Designing a nanobody against a tyrosine–tRNA ligase S4 domain

The target is the S4 RNA-binding domain of tyrosine–tRNA ligase from Kineococcus radiotolerans.

Target sequence: VRLAQLFADTGLAPSLSGARRTIGEGGAYVNNIKLTDPEATLRDVQLLHGRYAVLRRGKKSLASVAV

Starting nanobody, numbered sequentially rather than by an antibody scheme: EVQLQASGGGLVQAGGSLRLSCAASGRIDSSYFMAWFRQAPGKEREFVTAIDWSGGFTSYTDSVKGRFTISRDNAKNTVYLEMNSLKPEDTAVYYCATVRLRYIVLLGDEGWYDYWGQGTQVTVSS

The predicted pose of the binder on its target:
């Protein structure tokens, strides 16, 4: 699953293309690490406790995605 | 069921410090996040900070970064909020809350939290 899609699905970004732009501009984080690759997937992320990732966009919102 | 008890509020001068506590009873396991929210007079309740079960992940709203520190003591089933360099705009009722993680949880959205403590008043005078 692409991380940009998760940002769109959680509503942290308004669309997939908006999420990809936000990642490219350095405004998106997973587990407090800035994303730089708009095509990054969950496989590129070290899950917290092997179970979840916390997505953050700018100032506004945090979402967790559990696997 | 989980019950939460927030305490530690009070009146303090600007620049001062306070430490809030949130004691949990009931079953809290590795699937829960604990968070602090606050509500200033005439404003909506807002996210302040969150911490995972282990204490290894924390996140803070921008206005408190560098001044507030969230921590937890799992032996006491308690979460703490150390507030330093307090400002009058930090004046609010502070609430602790917890949410059980599932596929997607909006951690900064109060509507997603399952259990809430009673608030504790923090007043910062100028």
């Amino acid at each position: 699953v692409r991380l940009a899609q998760l940002f769109a699905d959680t509503g942290l970004a308004p669309s997939l293309s908006g999420a990809r732009r936000t990642i490219g501009e350095g405004g998106a984080y997973v587990n407090n690490i800035k994303l730089t690759d708009p095509e990054a997937t969950l496989r590129d992320v070290q899950l917290l406790h092997g179970r979840y990732a916390v997505l953050r966009r700018g100032k506004k919102s945090l979402a967790s995605v559990a696997v | 069921e989980v019950q939460l008890q927030a305490s530690g509020g009070g009146l303090v001068q600007a620049g001062g410090s306070l430490r809030l506590s949130c004691a949990a009873s009931g079953r809290i396991d590795s699937s829960y996040f604990m968070a602090w929210f606050r509500q200033a007079p005439g404003k909506e309740r807002e996210f302040v900070t969150a911490i995972d079960w282990s204490g290894g992940f924390t996140s803070y709203t921008d206005s408190v970064k560098g001044r507030f520190t969230i921590s937890r003591d799992n032996a006491k089933n308690t979460v703490y909020l150390e507030m330093n360099s307090l400002k009058p705009e930090d004046t609010a009722v502070y609430y602790c809350a917890t949410v059980r993680l599932r596929y997607i949880v909006l951690l900064g959205d109060e509507g997603w939290y399952d259990y809430w403590g009673q608030g504790t008043q923090v007043t910062v005078s100028s």

Every structure and outcome here is a computed prediction, not a laboratory measurement.

1. With glycine in place of Tyr103 in CDR3, is the nanobody a tighter or looser binder? Neither; predicted affinity roughly matches the starting design, which remains the reference. Either residue hydrogen-bonds backbone to backbone with target Ala66, suggesting that the ring is dispensable here. Binder Trp53 also gains contact with target His49.

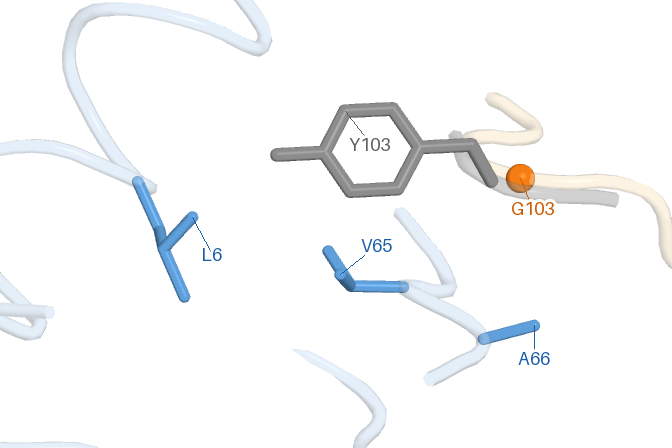
Glycine in place of Tyr103, with the old side chain gray, the new residue orange, and target Leu6, Val65 and Ala66 blue. In every panel, a dashed line is a polar contact in that particular model; the description keeps to bonds found in a majority of the models.

2. If only improvements are kept, does glycine in place of Val105 in CDR3 qualify? It doesn't; predicted binding falls sharply. Valine's backbone pairs with Ser64 in a target strand, whereas the mutant cannot be placed reliably. Branched valine favors an extended backbone, which flexible glycine may fail to maintain.

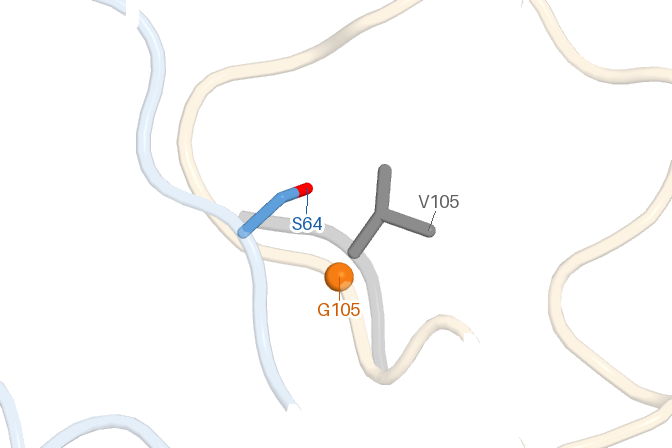
Glycine in place of Val105, beside target Ser64.

3. Does the nanobody bind more tightly with tyrosine in place of Phe33 in CDR1 and histidine in place of Phe57 in CDR2? No; predicted binding is far weaker. Phe33 touches target Tyr52 and Val54, while Phe57 covers target Asn31, Asn32, Leu48 and Val54. The mutant has no dependable bound arrangement. Added polarity may suit this partly hydrophobic patch poorly, but neither mutation can be singled out.

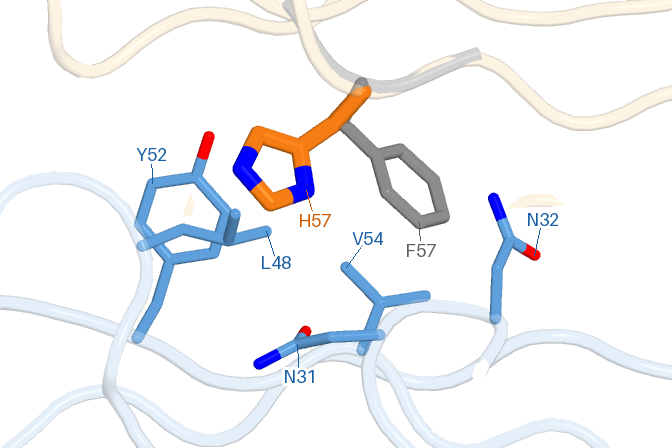
Histidine in place of Phe57, overlaid on the reference pose near target Asn31, Asn32, Leu48 and Val54.

4. Do glutamine in place of Ser30 in CDR1 and alanine in place of Tyr103 improve binding, or are they a liability? Neither; together they are predicted to be neutral. Glutamine loses serine's glancing contact with target Arg51, and alanine retains the backbone bond to target Ala66. Binder Phe33 trades target Val54 for Ser64, and binder Trp53 meets target His49 and Tyr52. The reference stands.

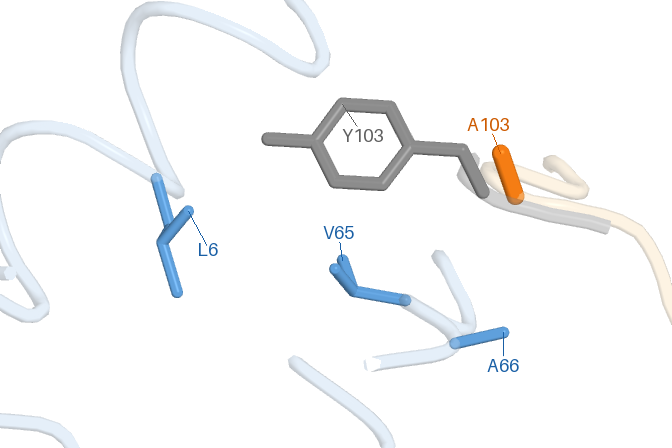
Alanine in place of Tyr103, near target Leu6, Val65 and Ala66.

5. What is the likely effect of serine in place of Gly108 in CDR3? A predicted gain in binding, making this mutant the reference. Serine keeps glycine's backbone pairing with target Leu62, and its hydroxyl adds hydrogen bonds to the backbone of target Lys60 and Leu62. These plausibly secure CDR3 where a target loop becomes a strand.

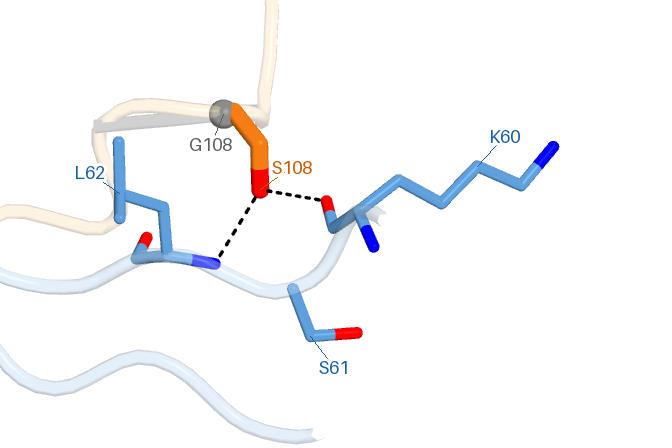
Serine in place of Gly108, beside target Lys60, Ser61 and Leu62.

6. True or false: does tyrosine in place of Leu106 in CDR3 loosen binding? True; predicted binding weakens, so leucine stays. Leucine rests against Thr10 in a target helix. Tyrosine instead hydrogen-bonds to that residue's backbone and touches target Ala63, which binder Leu107 no longer reaches. The larger ring may disturb its neighbor's fit.

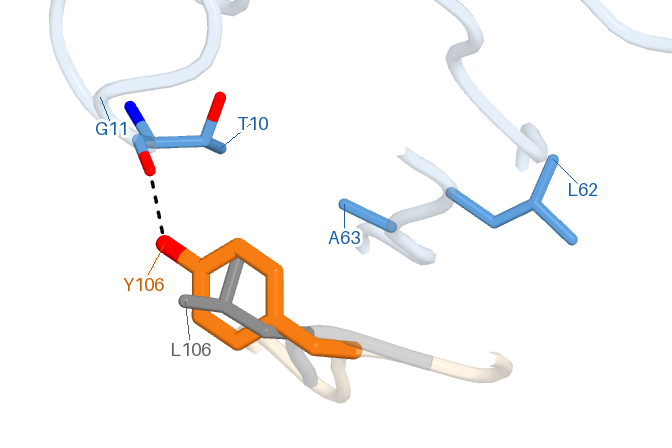
Tyrosine in place of Leu106, near target Thr10, Gly11, Leu62 and Ala63.

7. Is the nanobody tighter or looser with only tyrosine in place of Phe33? Looser, by prediction, so phenylalanine stays. The ring still meets target Tyr52 and Val54, and now touches and hydrogen-bonds to target Ser64. Contact with target Ala63 shifts from binder Leu107 to Leu106. Perhaps the new bond cannot repay the cost of removing water from the hydroxyl.

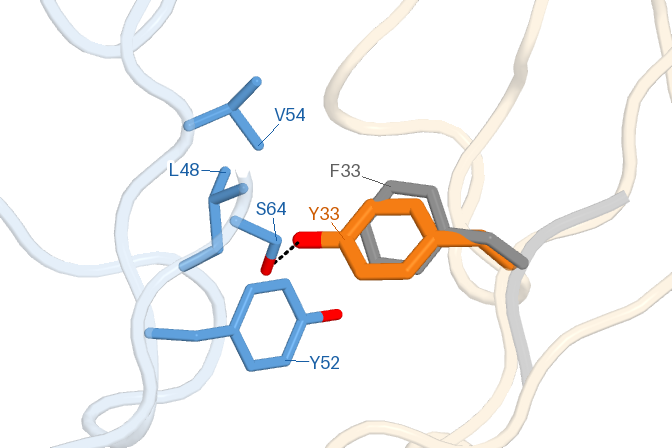
Tyrosine in place of Phe33, among target Leu48, Tyr52, Val54 and Ser64.

8. On a budget that covers only gains, does arginine in place of binder Tyr103 qualify? It does; computed binding improves, and this becomes the reference. The backbone bond to target Ala66 persists, and binder Ser108 settles against target Leu62. Arginine's positive charge might complement nearby target Asp9, but no salt bridge appears, so the cause is uncertain.

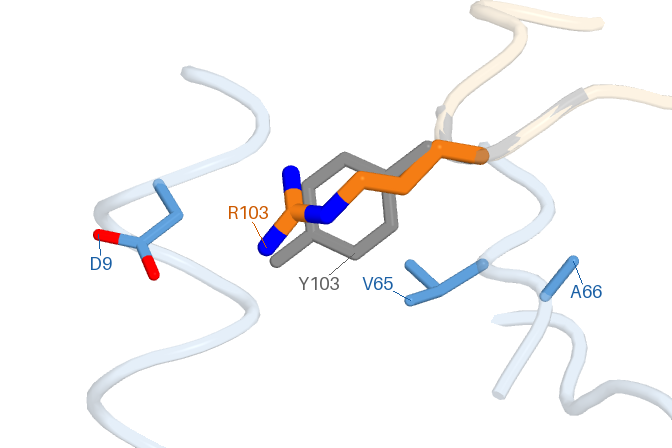
Arginine in place of Tyr103, near target Asp9, Val65 and Ala66.

9. Does asparagine in place of Ser59 in CDR2 give tighter binding than the reference? No; modelled binding is weaker, and serine stays. Both residues touch target Leu62, but binder Ser108 loses its packing there. The larger amide may unsettle the fit around this shared leucine.

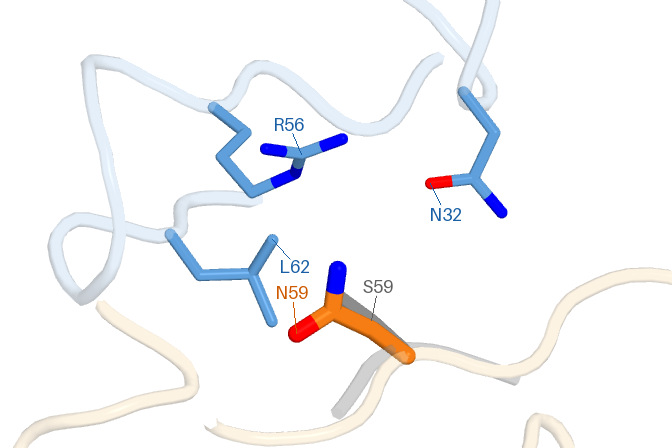
Asparagine in place of Ser59, near target Asn32, Arg56 and Leu62.

10. Is histidine in place of Thr58 in CDR2 an improvement or a liability? A predicted liability, so it is dropped. Both residues hydrogen-bond through their backbone to target Asn32, while binder Leu107 loses contact with target Val54 in the mutant. The local contacts do not explain the decline.

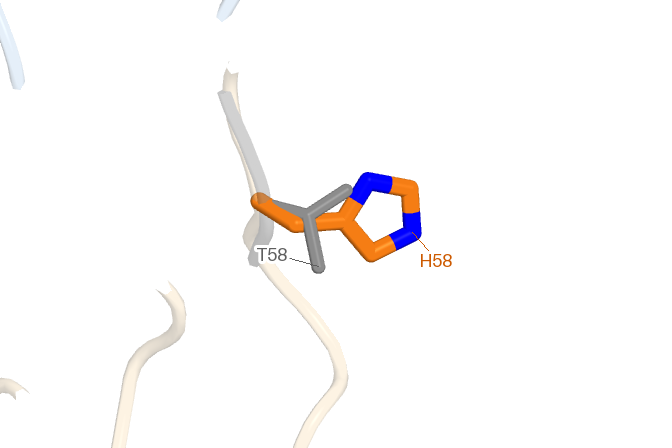
Histidine in place of Thr58, with no target residue close enough to draw.

11. What is the likely effect of tryptophan in place of Arg103 and phenylalanine in place of Leu106, both in CDR3? A predicted loss, so neither is kept. Tryptophan preserves the backbone bond to target Ala66, while phenylalanine exchanges target Thr10 for Leu12 and Ala63. Target Leu62 loses its contact with binder Ser59 and its hydrogen bonds to binder Ser108. Either bulky ring could be shifting the loop.

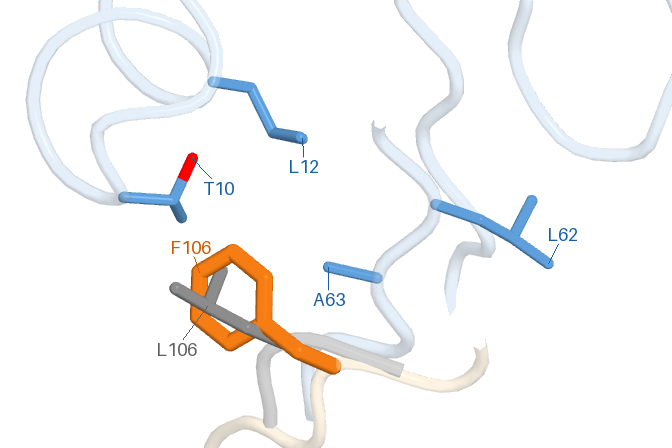
Phenylalanine in place of Leu106, near target Thr10, Leu12, Leu62 and Ala63.

12. True or false: do glycine in place of Ile104 and leucine in place of Ser108 in CDR3 weaken binding? True; predicted binding is far weaker, and the reference stands. Ile104 leans on target Thr10, and Ser108 bonds to target Lys60 and Leu62, but the mutant yields no trustworthy complex. Lost packing, added flexibility or lost hydrogen bonds could each contribute.

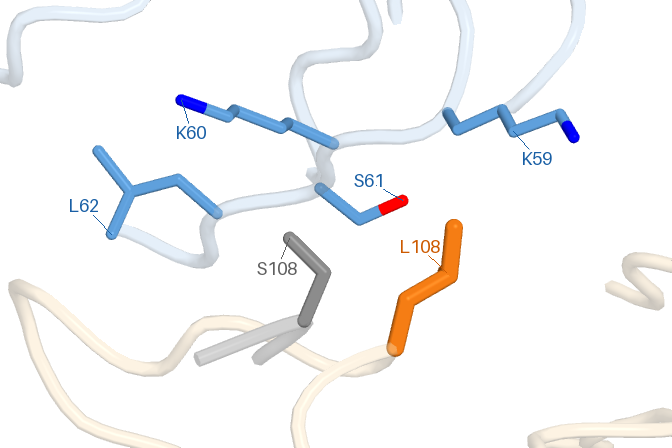
Leucine in place of Ser108, beside target Lys59 through Leu62.

13. Does glutamate in place of Ser108 make the nanobody a tighter or looser binder? Looser, as modelled, so it is discarded. Glutamate touches target Lys60 and Leu62 but loses serine's hydrogen bonds and forms no salt bridge, probably leaving its charge poorly compensated. Binder Phe47 also leaves target Leu62, and binder Trp53 and Ser54 release target His49.

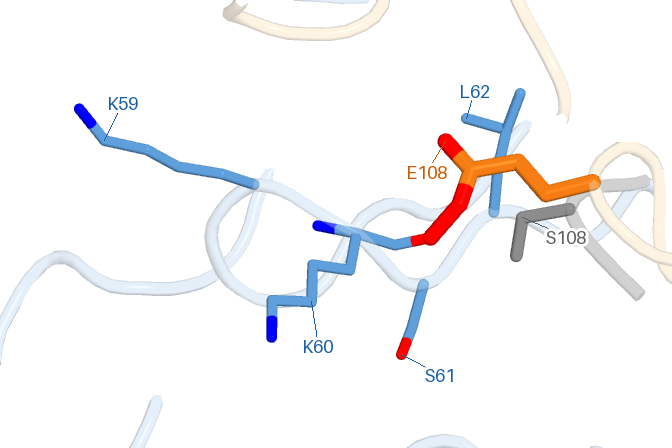
Glutamate in place of Ser108, beside target Lys59 through Leu62.

14. If only gains count, do threonine in place of binder Val105 and isoleucine in place of Ser108 qualify? They do; predicted binding rises, and both enter the reference. Threonine, branched like valine, keeps the backbone bond to target Ser64. Isoleucine gives up serine's hydrogen bonds and lies against target Lys60 and Leu62. Binder framework Asp62 gains a salt bridge with target Lys59, and binder Ser30 meets target His49. Meanwhile, binder Ser31, Phe33 and Phe47 lose target Arg51, Tyr52 and Leu62, respectively. Nonpolar packing and the salt bridge may outweigh the losses, but neither mutation earns the credit alone.

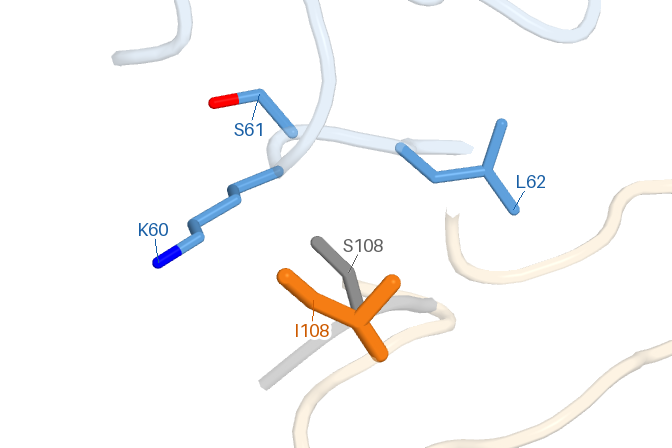
Isoleucine in place of Ser108, beside target Lys60, Ser61 and Leu62.

15. Does the mutant with serine in place of Leu107 in CDR3 bind more tightly? No; predicted binding is much weaker, so leucine stays. Leucine pairs with the backbone of target Leu62 and nestles against target Leu62 and Ser64. With serine, no convincing placement emerges, suggesting that a small polar group cannot replace that packing.

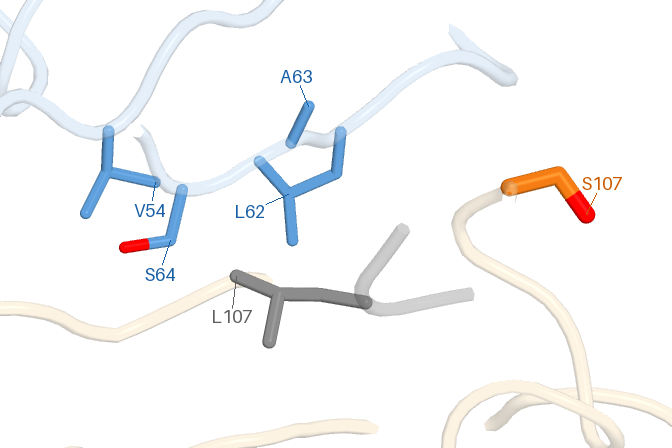
Serine in place of Leu107, overlaid on the reference pose near target Val54, Leu62, Ala63 and Ser64.

16. Does glycine in place of binder Arg103 improve binding, or is it a liability? It is a severe predicted liability. Arginine's backbone bonds to target Ala66, whereas the mutant cannot be positioned with confidence. Glycine is neutral here in the starting design, so its cost seems to depend on the surrounding mutations; the contacts do not show why.

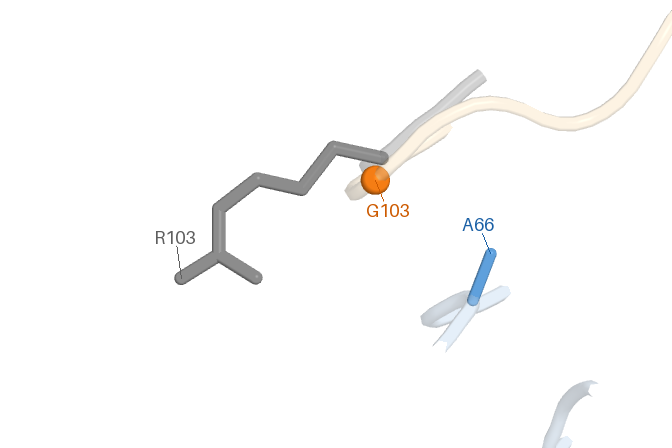
Glycine in place of Arg103, beside target Ala66.

The best design is mutant 14, carrying arginine in place of Tyr103, threonine in place of Val105 and isoleucine in place of Gly108. It is predicted to bind far better than the start, with moderate confidence in its interface.

Final sequence: EVQLQASGGGLVQAGGSLRLSCAASGRIDSSYFMAWFRQAPGKEREFVTAIDWSGGFTSYTDSVKGRFTISRDNAKNTVYLEMNSLKPEDTAVYYCATVRLRRITLLIDEGWYDYWGQGTQVTVSS

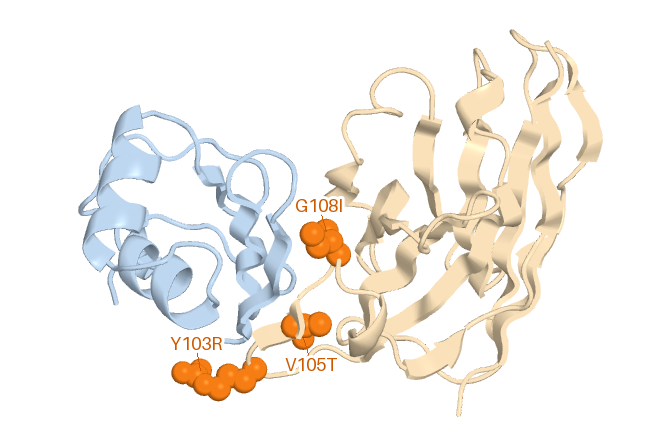
The final complex, with the target pale blue, the binder pale orange and side chains that differ from the start as orange spheres.

The predictions favor a CDR3 whose backbone at 103, 105 and 107 pairs with target Ala66, Ser64 and Leu62. They prefer arginine at 103, branched valine or threonine at 105, and leucine at 106 and 107, with Ile104 retained against target Thr10. Binder position 108 suits hydrogen-bonding serine or, alongside Thr105, nonpolar isoleucine. Outside CDR3, they favor keeping binder Phe33 and Phe57 over target Leu48 and Val54, together with binder Thr58 and Ser59. They disfavor more polar rings on that patch, aromatics at 106, serine at 107, glutamate at 108 and, in most settings tried, glycine at 103 through 105.